# Nanobody substitutions at a helical surface of an ArsR family regulator

The binder covers a largely hydrophobic surface of a bacterial ArsR family transcriptional regulator, formed by helices near both ends of the chain and their adjoining loops. All structures and effects on binding described here are computed, not measured.

Target sequence: MSPRKFFHPDVSELTLHRILFALSDPTRLAVVLDLLKDGERASGDLLAESVPRSTMTHHLKILREAGVTRTRPEGMRCLISLRREDVDARFPGLLDAIMAHGGAEASAP

Starting nanobody (VHH): EVQLVESGGGLVQPGGSLRLSCAASGFTSEILLIGWFRQAPGQEREFVALIGTELIYGDYSDSARGRFTISRDNAKNTVYLQMNSLKPEDTGVYFCAALLVDKKKGPKLKFYWGQGTQVTVSS

This is the structural model for those sequences.
Amino acid sequence: MSPRKFFHPDVSELTLHRILFALSDPTRLAVVLDLLKDGERASGDLLAESVPRSTMTHHLKILREAGVTRTRPEGMRCLISLRREDVDARFPGLLDAIMAHGGAEASAP
Amino acid sequence: EVQLVESGGGLVQPGGSLRLSCAASGFTSEILLIGWFRQAPGQEREFVALIGTELIYGDYSDSARGRFTISRDNAKNTVYLQMNSLKPEDTGVYFCAALLVDKKKGPKLKFYWGQGTQVTVSS
Repeated sequence: MSPRKFFHPDVSELTLHRILFALSDPTRLAVVLDLLKDGERASGDLLAESVPRSTMTHHLKILREAGVTRTRPEGMRCLISLRREDVDARFPGLLDAIMAHGGAEASAP
Repeated sequence: EVQLVESGGGLVQPGGSLRLSCAASGFTSEILLIGWFRQAPGQEREFVALIGTELIYGDYSDSARGRFTISRDNAKNTVYLQMNSLKPEDTGVYFCAALLVDKKKGPKLKFYWGQGTQVTVSS
């Protein structure tokens, strides 16, 4: 009856400093890099072997409430994706710079 | 490890000015975002100003806009916060924070805080 609802700030409420703080933890930065490379992922598949589930839930909440990610319920699981269009609209170039320097782009000249 | 080292804090009268510096040292090749946060006693750390690697875009808190200017000297790998028209409510510890590439064991994107520098605005 009461379907799971997740708070997502409106795009006009995104702030650069909240996003920076959300990325200040190495696990959260790794999640963002994973989503940049692979797109939407079930929450259980994000770094699952290396991070306890309750810890991941906490990190996903921080990312979601900063407006970096979106949580979409699908049955008994949650799908996580980046709010790429929204972050790009407010902060052009930020996610591209993160992708370029986050791992797969280590070969940049 | 990379260190962010702040300097330039001090005691100043209301209406006065200070210029804070933050120097990044260690194995860094690129700073993606760098800026300033501040913390008054008993308060959460709050945003002041941020700047990208180029002056493509920056952001200021409402309390800083119009009075503070963030700038970067790429030759010295240093960021500055020029603070004018200082008020007692600007009192606090000012922390540098950065998202940067740490090259110590191969390039890796990391976040760092500095140690902080005290700013006191009092008559």

Residues are numbered sequentially along each chain, not by an antibody scheme. The site comprises a helical patch (target L16, H17, L20, F21, L23, S24), the turn after it (D25, P26), a loop (F91, P92, G93) following R90, and a C-terminal helix (L94, A97, I98, H101, G102). Each step modifies the current lead, the best design so far, and every substitution is in the binder.

## CDR3 and the helical patch

Step 1 combines L55S in CDR2 with K108R in CDR3; neither original residue has a steady target contact. The pair is expected to reduce affinity sharply and is discarded. No reliable binding pose emerges, and the starting contacts do not explain why.

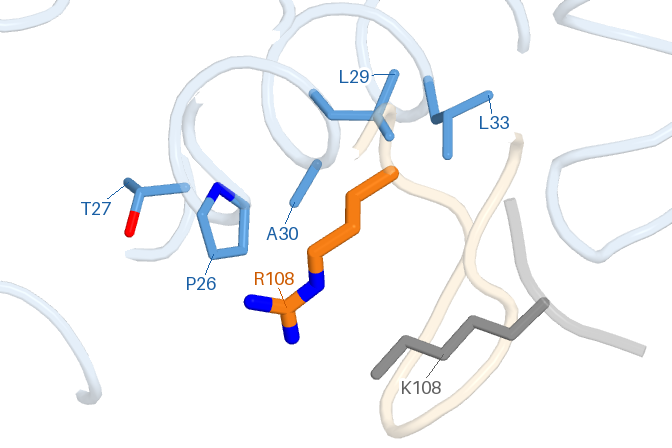
K108R overlaid on the earlier pose, with the old side chain gray, the new one orange and target residues, including P26 and L29, blue. Each close-up shows one of several predicted models, with close polar atoms joined by dashes; the text counts only contacts that most of the models share.

Step 2 introduces E30S, P107L and F111T. Binder E30 rests against target H101, P107 has no stable partner, and F111 covers target L20 and S24. A large loss of affinity is predicted. The complex cannot be modelled confidently, perhaps because threonine is too small and polar to replace the phenyl ring.

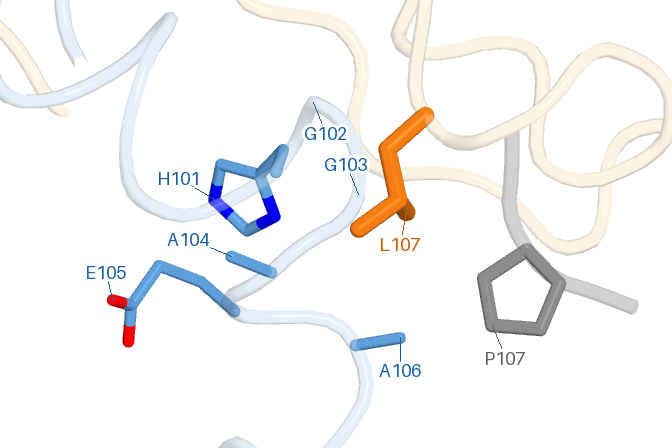
P107L overlaid on the earlier pose, near target H101 through A106.

Step 3 tests L33V, L99I and F111E. Binder L33 contacts target L16 and L20, L99 grazes target L20 and nearby aliphatic residues, and F111 covers target L20 and S24. Affinity is expected to stay about the same, so the current lead stands. Binder V33 and I99 meet target L20, while E111 only skims target S24. The pose shifts, bringing binder L55 and Y57 onto the target loop, which may offset the lost ring.

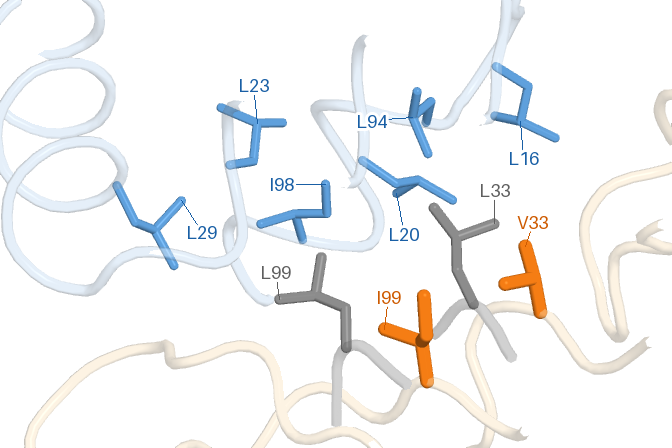
L33V and L99I beside target L16, L20 and L23.

In step 4, V101A shortens a residue lying on target H101, and F111Y adds a hydroxyl to the ring over target L20 and S24. Together they are expected to reduce affinity greatly. No dependable pose results; lost packing or a poorly accommodated hydroxyl could be responsible.

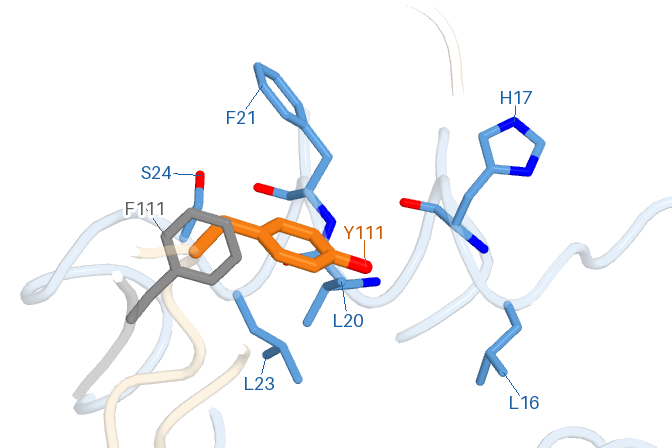
F111Y overlaid on the earlier pose, near target L20, F21 and S24.

## The C-terminal helix and the turn

Step 5 pairs L33V, at the contact with target L16 and L20, with V101F, opposite target H101. This variant is expected to enhance affinity and becomes the current lead. Binder V33 keeps only target L20, while F101 reaches both target I98 and H101, plausibly burying more surface than valine. The pose shifts, and binder Y57 gains a hydrogen bond to the target F91 backbone. Neither substitution is tested alone.

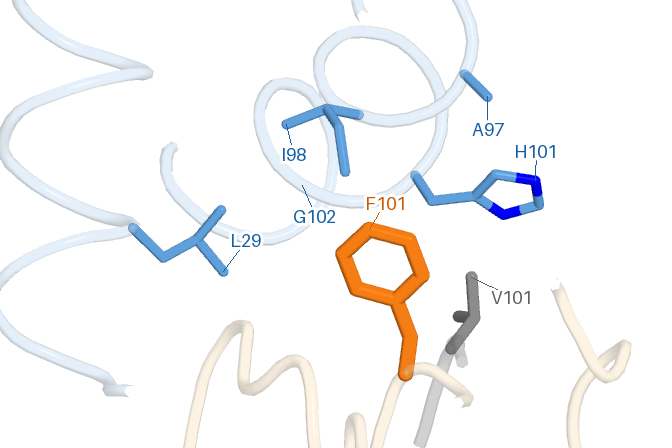
V101F beside target L29, I98 and H101.

Step 6 adds G52I, L99I and K108R. Binder G52 has no steady contact, L99 sits on target L20, and K108 brushes target P26 and L29. Predicted affinity rises, and all three are carried forward. Binder I52 now lies against target L16, I99 retains target L20, and R108 settles on target S24 and P26. Binder D59 also trades a hydrogen bond to target H17 for a salt bridge with target R90. Fuller coverage at both ends of the patch probably contributes.

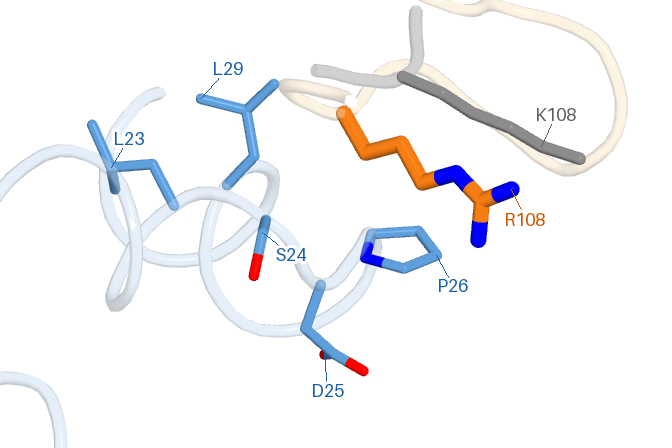
K108R beside target S24, D25 and P26.

## CDR2 and the edges of the site

Step 7 makes E30S, Y57V and K103R. Binder E30 and K103 lightly touch target H101, whereas Y57 lies against target F91 and P92 and hydrogen-bonds to their backbone. The set is expected to reduce affinity severely. Binder S30 has no steady contact, R103 bonds to the target H101 backbone, and V57 scarcely reaches the loop. Binder L109 also loses its backbone bond to target L23. Removing tyrosine's ring and hydroxyl is the likeliest cause.

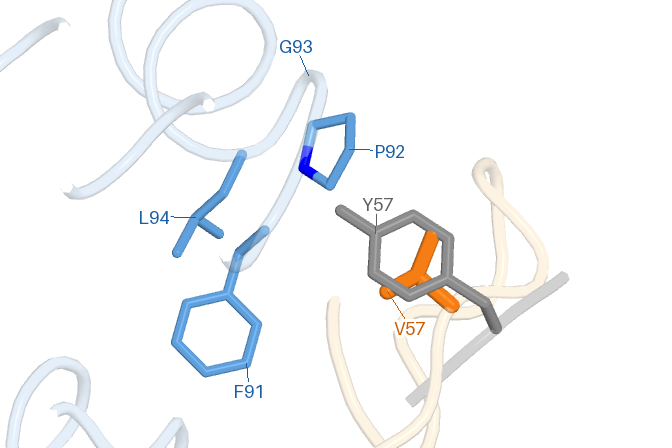
Y57V opposite target F91 and P92.

Step 8 applies I52P and R108Q, replacing the isoleucine on target L16 and the arginine on target S24 and P26. Modelled affinity falls steeply. Proline still meets target L16, but glutamine keeps only target P26, and binder Y57 loses its hold on target F91. Proline may distort CDR2, although the shorter side chain at position 108 could also matter.

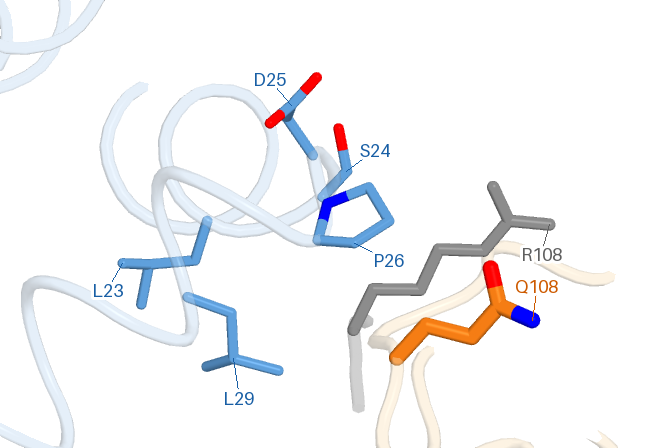
R108Q beside target S24, D25 and P26.

Step 9 takes E30S and Y57V without K103R, altering the faint contact with target H101 and the bonds to target F91 and P92. A large reduction in affinity is again expected, so the loss in step 7 does not require K103R. Binder V57 touches target F91 without hydrogen bonding, S30 has no stable partner, and L109 again loses target L20 and L23. The tyrosine may steady the wider interface.

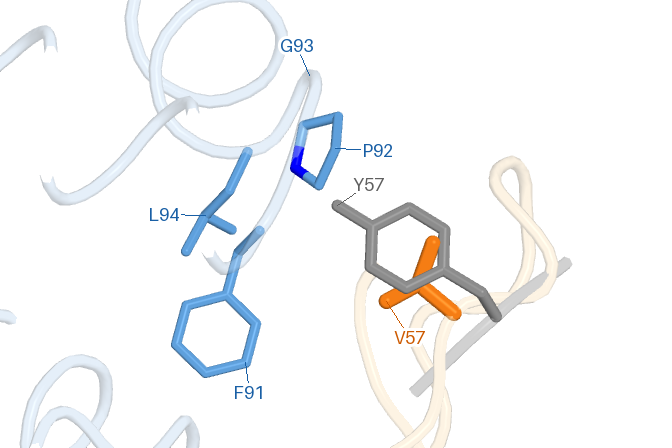
Y57V with target F91 through L94.

Step 10 combines I52L, D59F and R108Y. Binder I52 contacts target L16, and R108 target S24 and P26. Binder D59 touches target L16 and F91, bonds to the backbone of the former and pairs with target R90. The combination is expected to weaken binding drastically. No credible pose is found; phenylalanine cannot reproduce aspartate's polar interactions, which may explain part of the loss.

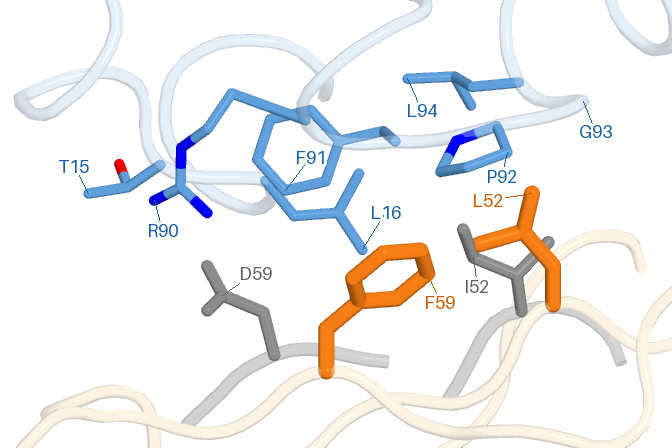
D59F and I52L near target L16, R90 and F91.

Step 11 places arginines at binder K103, which grazes target H101, and F111, which spans target L20, F21 and S24. Expected affinity is far lower with K103R and F111R, and the current lead from step 6 stands. The pose is unresolved, possibly because a charged group suits this nonpolar patch poorly, although the variant with glutamate there breaks even in step 3 with a shifted pose.

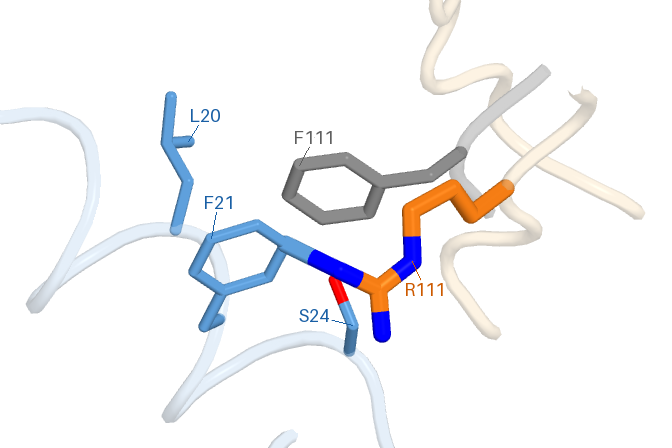
F111R over target L20, F21 and S24.

## The periphery and the target loop

Step 12 joins E30S, at the glancing contact with target H101, to I56G, at a CDR2 position without a steady partner. The pair is expected to enhance affinity and enters the current lead. The contacts do not explain this: S30 still only brushes target H101, and G56 gains nothing. Glycine might ease the backbone beside binder Y57. The result also suggests that E30S is not the main liability in steps 7 and 9.

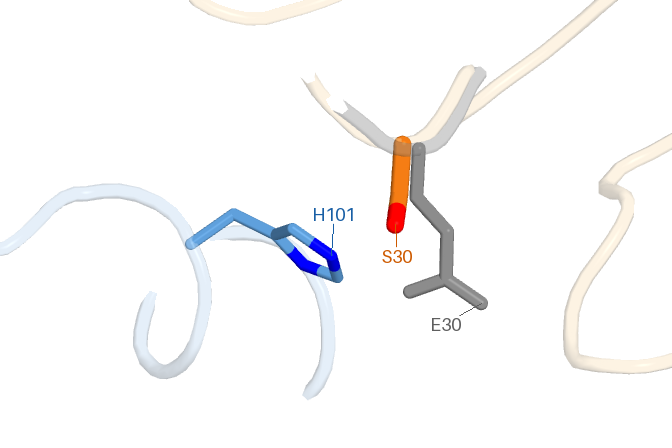
E30S near target H101.

Step 13 introduces Y57V, K103R and G106I. Binder Y57 bonds to target F91 and P92, K103 now lacks a steady contact, and G106 skims target P26. Lower affinity is predicted. Binder I106 rests on target P26 and R103 bonds to the target H101 backbone, but V57 leaves the loop and R108 loses target S24 and D25. These losses apparently outweigh the gains.

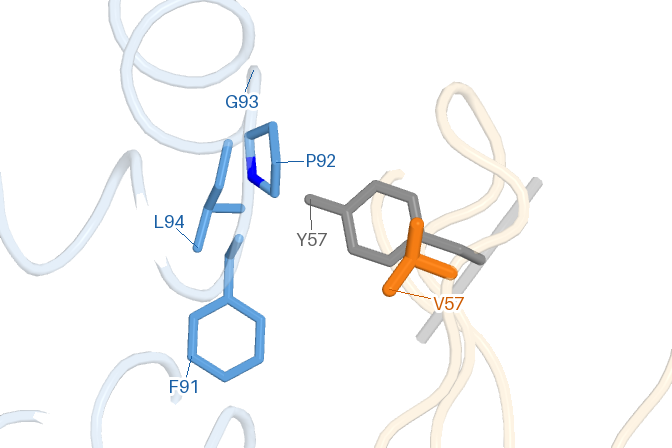
Y57V beside target F91, P92 and G93.

In step 14, L55S replaces a leucine resting on target G93, and K103R an unengaged lysine. The variant is expected to reduce affinity. Binder S55 bonds to the target P92 backbone, and R103 engages target H101 and forms a salt bridge with target E105. Binder Y57, however, exchanges its backbone bonds to target F91 and P92 for one to target R90, perhaps a less favorable arrangement.

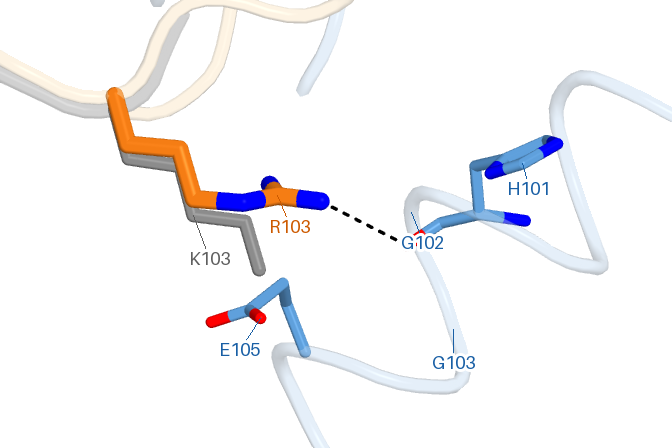
K103R near target H101 and E105.

Step 15 couples L32I, at a residue just reaching target A97, I98 and H101, with Y57V, at the contact with target F91 and P92. Predicted affinity drops. Binder I32 sits more firmly on target H101, while V57 retains only a contact with target P92. The missing hydrogen bonds are again a likely reason.

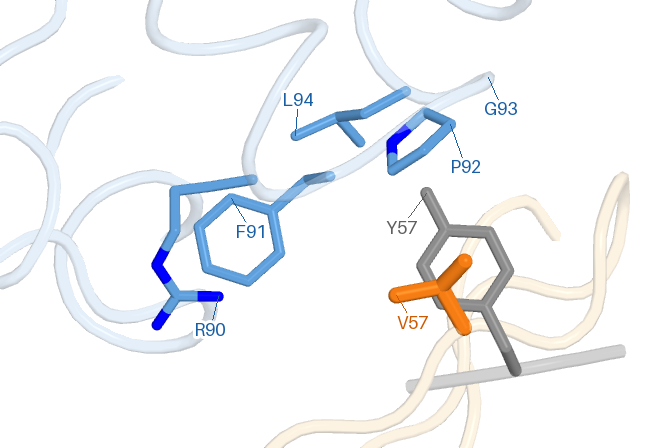
Y57V near target R90, F91 and P92.

Step 16 tests L32I, K103R and K105P. Binder L32 grazes the target's C-terminal helix, K103 has no stable partner, and K105 brushes target P26. No appreciable change in affinity is expected, and the current lead is kept. Binder I32 meets target H101 and R103 pairs with target E105, while P105 has no steady contact and F101 loses target I98, so the effects may cancel. This tolerance points to Y57V and L55S as the probable liabilities in steps 13 to 15.

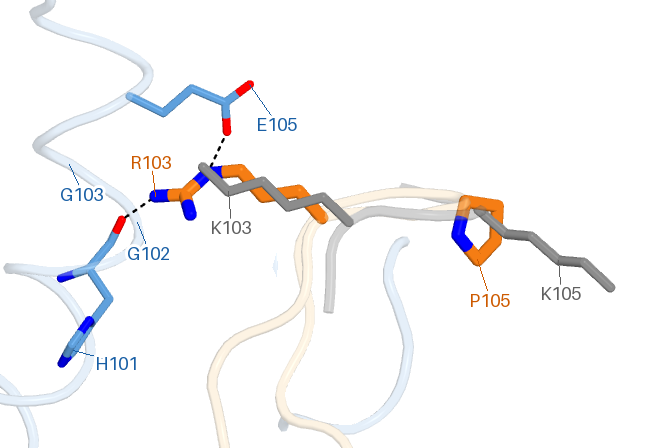
K103R and K105P with target H101, G102 and E105.

## The assembled interface

The best design is that of step 12, carrying E30S, L33V, G52I, I56G, L99I, V101F and K108R. Together these are expected to enhance affinity greatly over the start, and the interface is modelled with confidence.

Final sequence: EVQLVESGGGLVQPGGSLRLSCAASGFTSSILVIGWFRQAPGQEREFVALIITELGYGDYSDSARGRFTISRDNAKNTVYLQMNSLKPEDTGVYFCAAILFDKKKGPRLKFYWGQGTQVTVSS

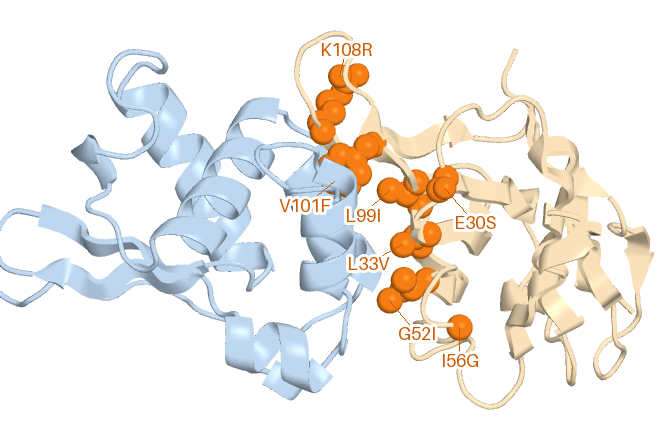
The final complex, with the target pale blue, the binder pale orange and side chains that differ from the start as orange spheres.

The predictions favor a broad nonpolar cover for the helical patch: binder L50 and I52 on target L16, framework F37 and F47 on target H17, and binder V33, I99, L109 and F111 on target L20. They also favor an aromatic ring at binder position 101, against target I98 and H101, and arginine at 108 along the turn, although these preferences come from combined substitutions. Polar anchors complete the interface: binder Y57 bonds to the target loop's backbone, D59 pairs with target R90, and L109 makes a backbone bond to target L23.

The change most consistently disfavored is Y57V, since every variant containing it loses predicted affinity. Replacing binder F111, D59 or L55, or placing proline at 52, also appears risky. Extra peripheral contacts, such as those from binder R103, do not compensate in the models for a weakened hold on the patch or loop.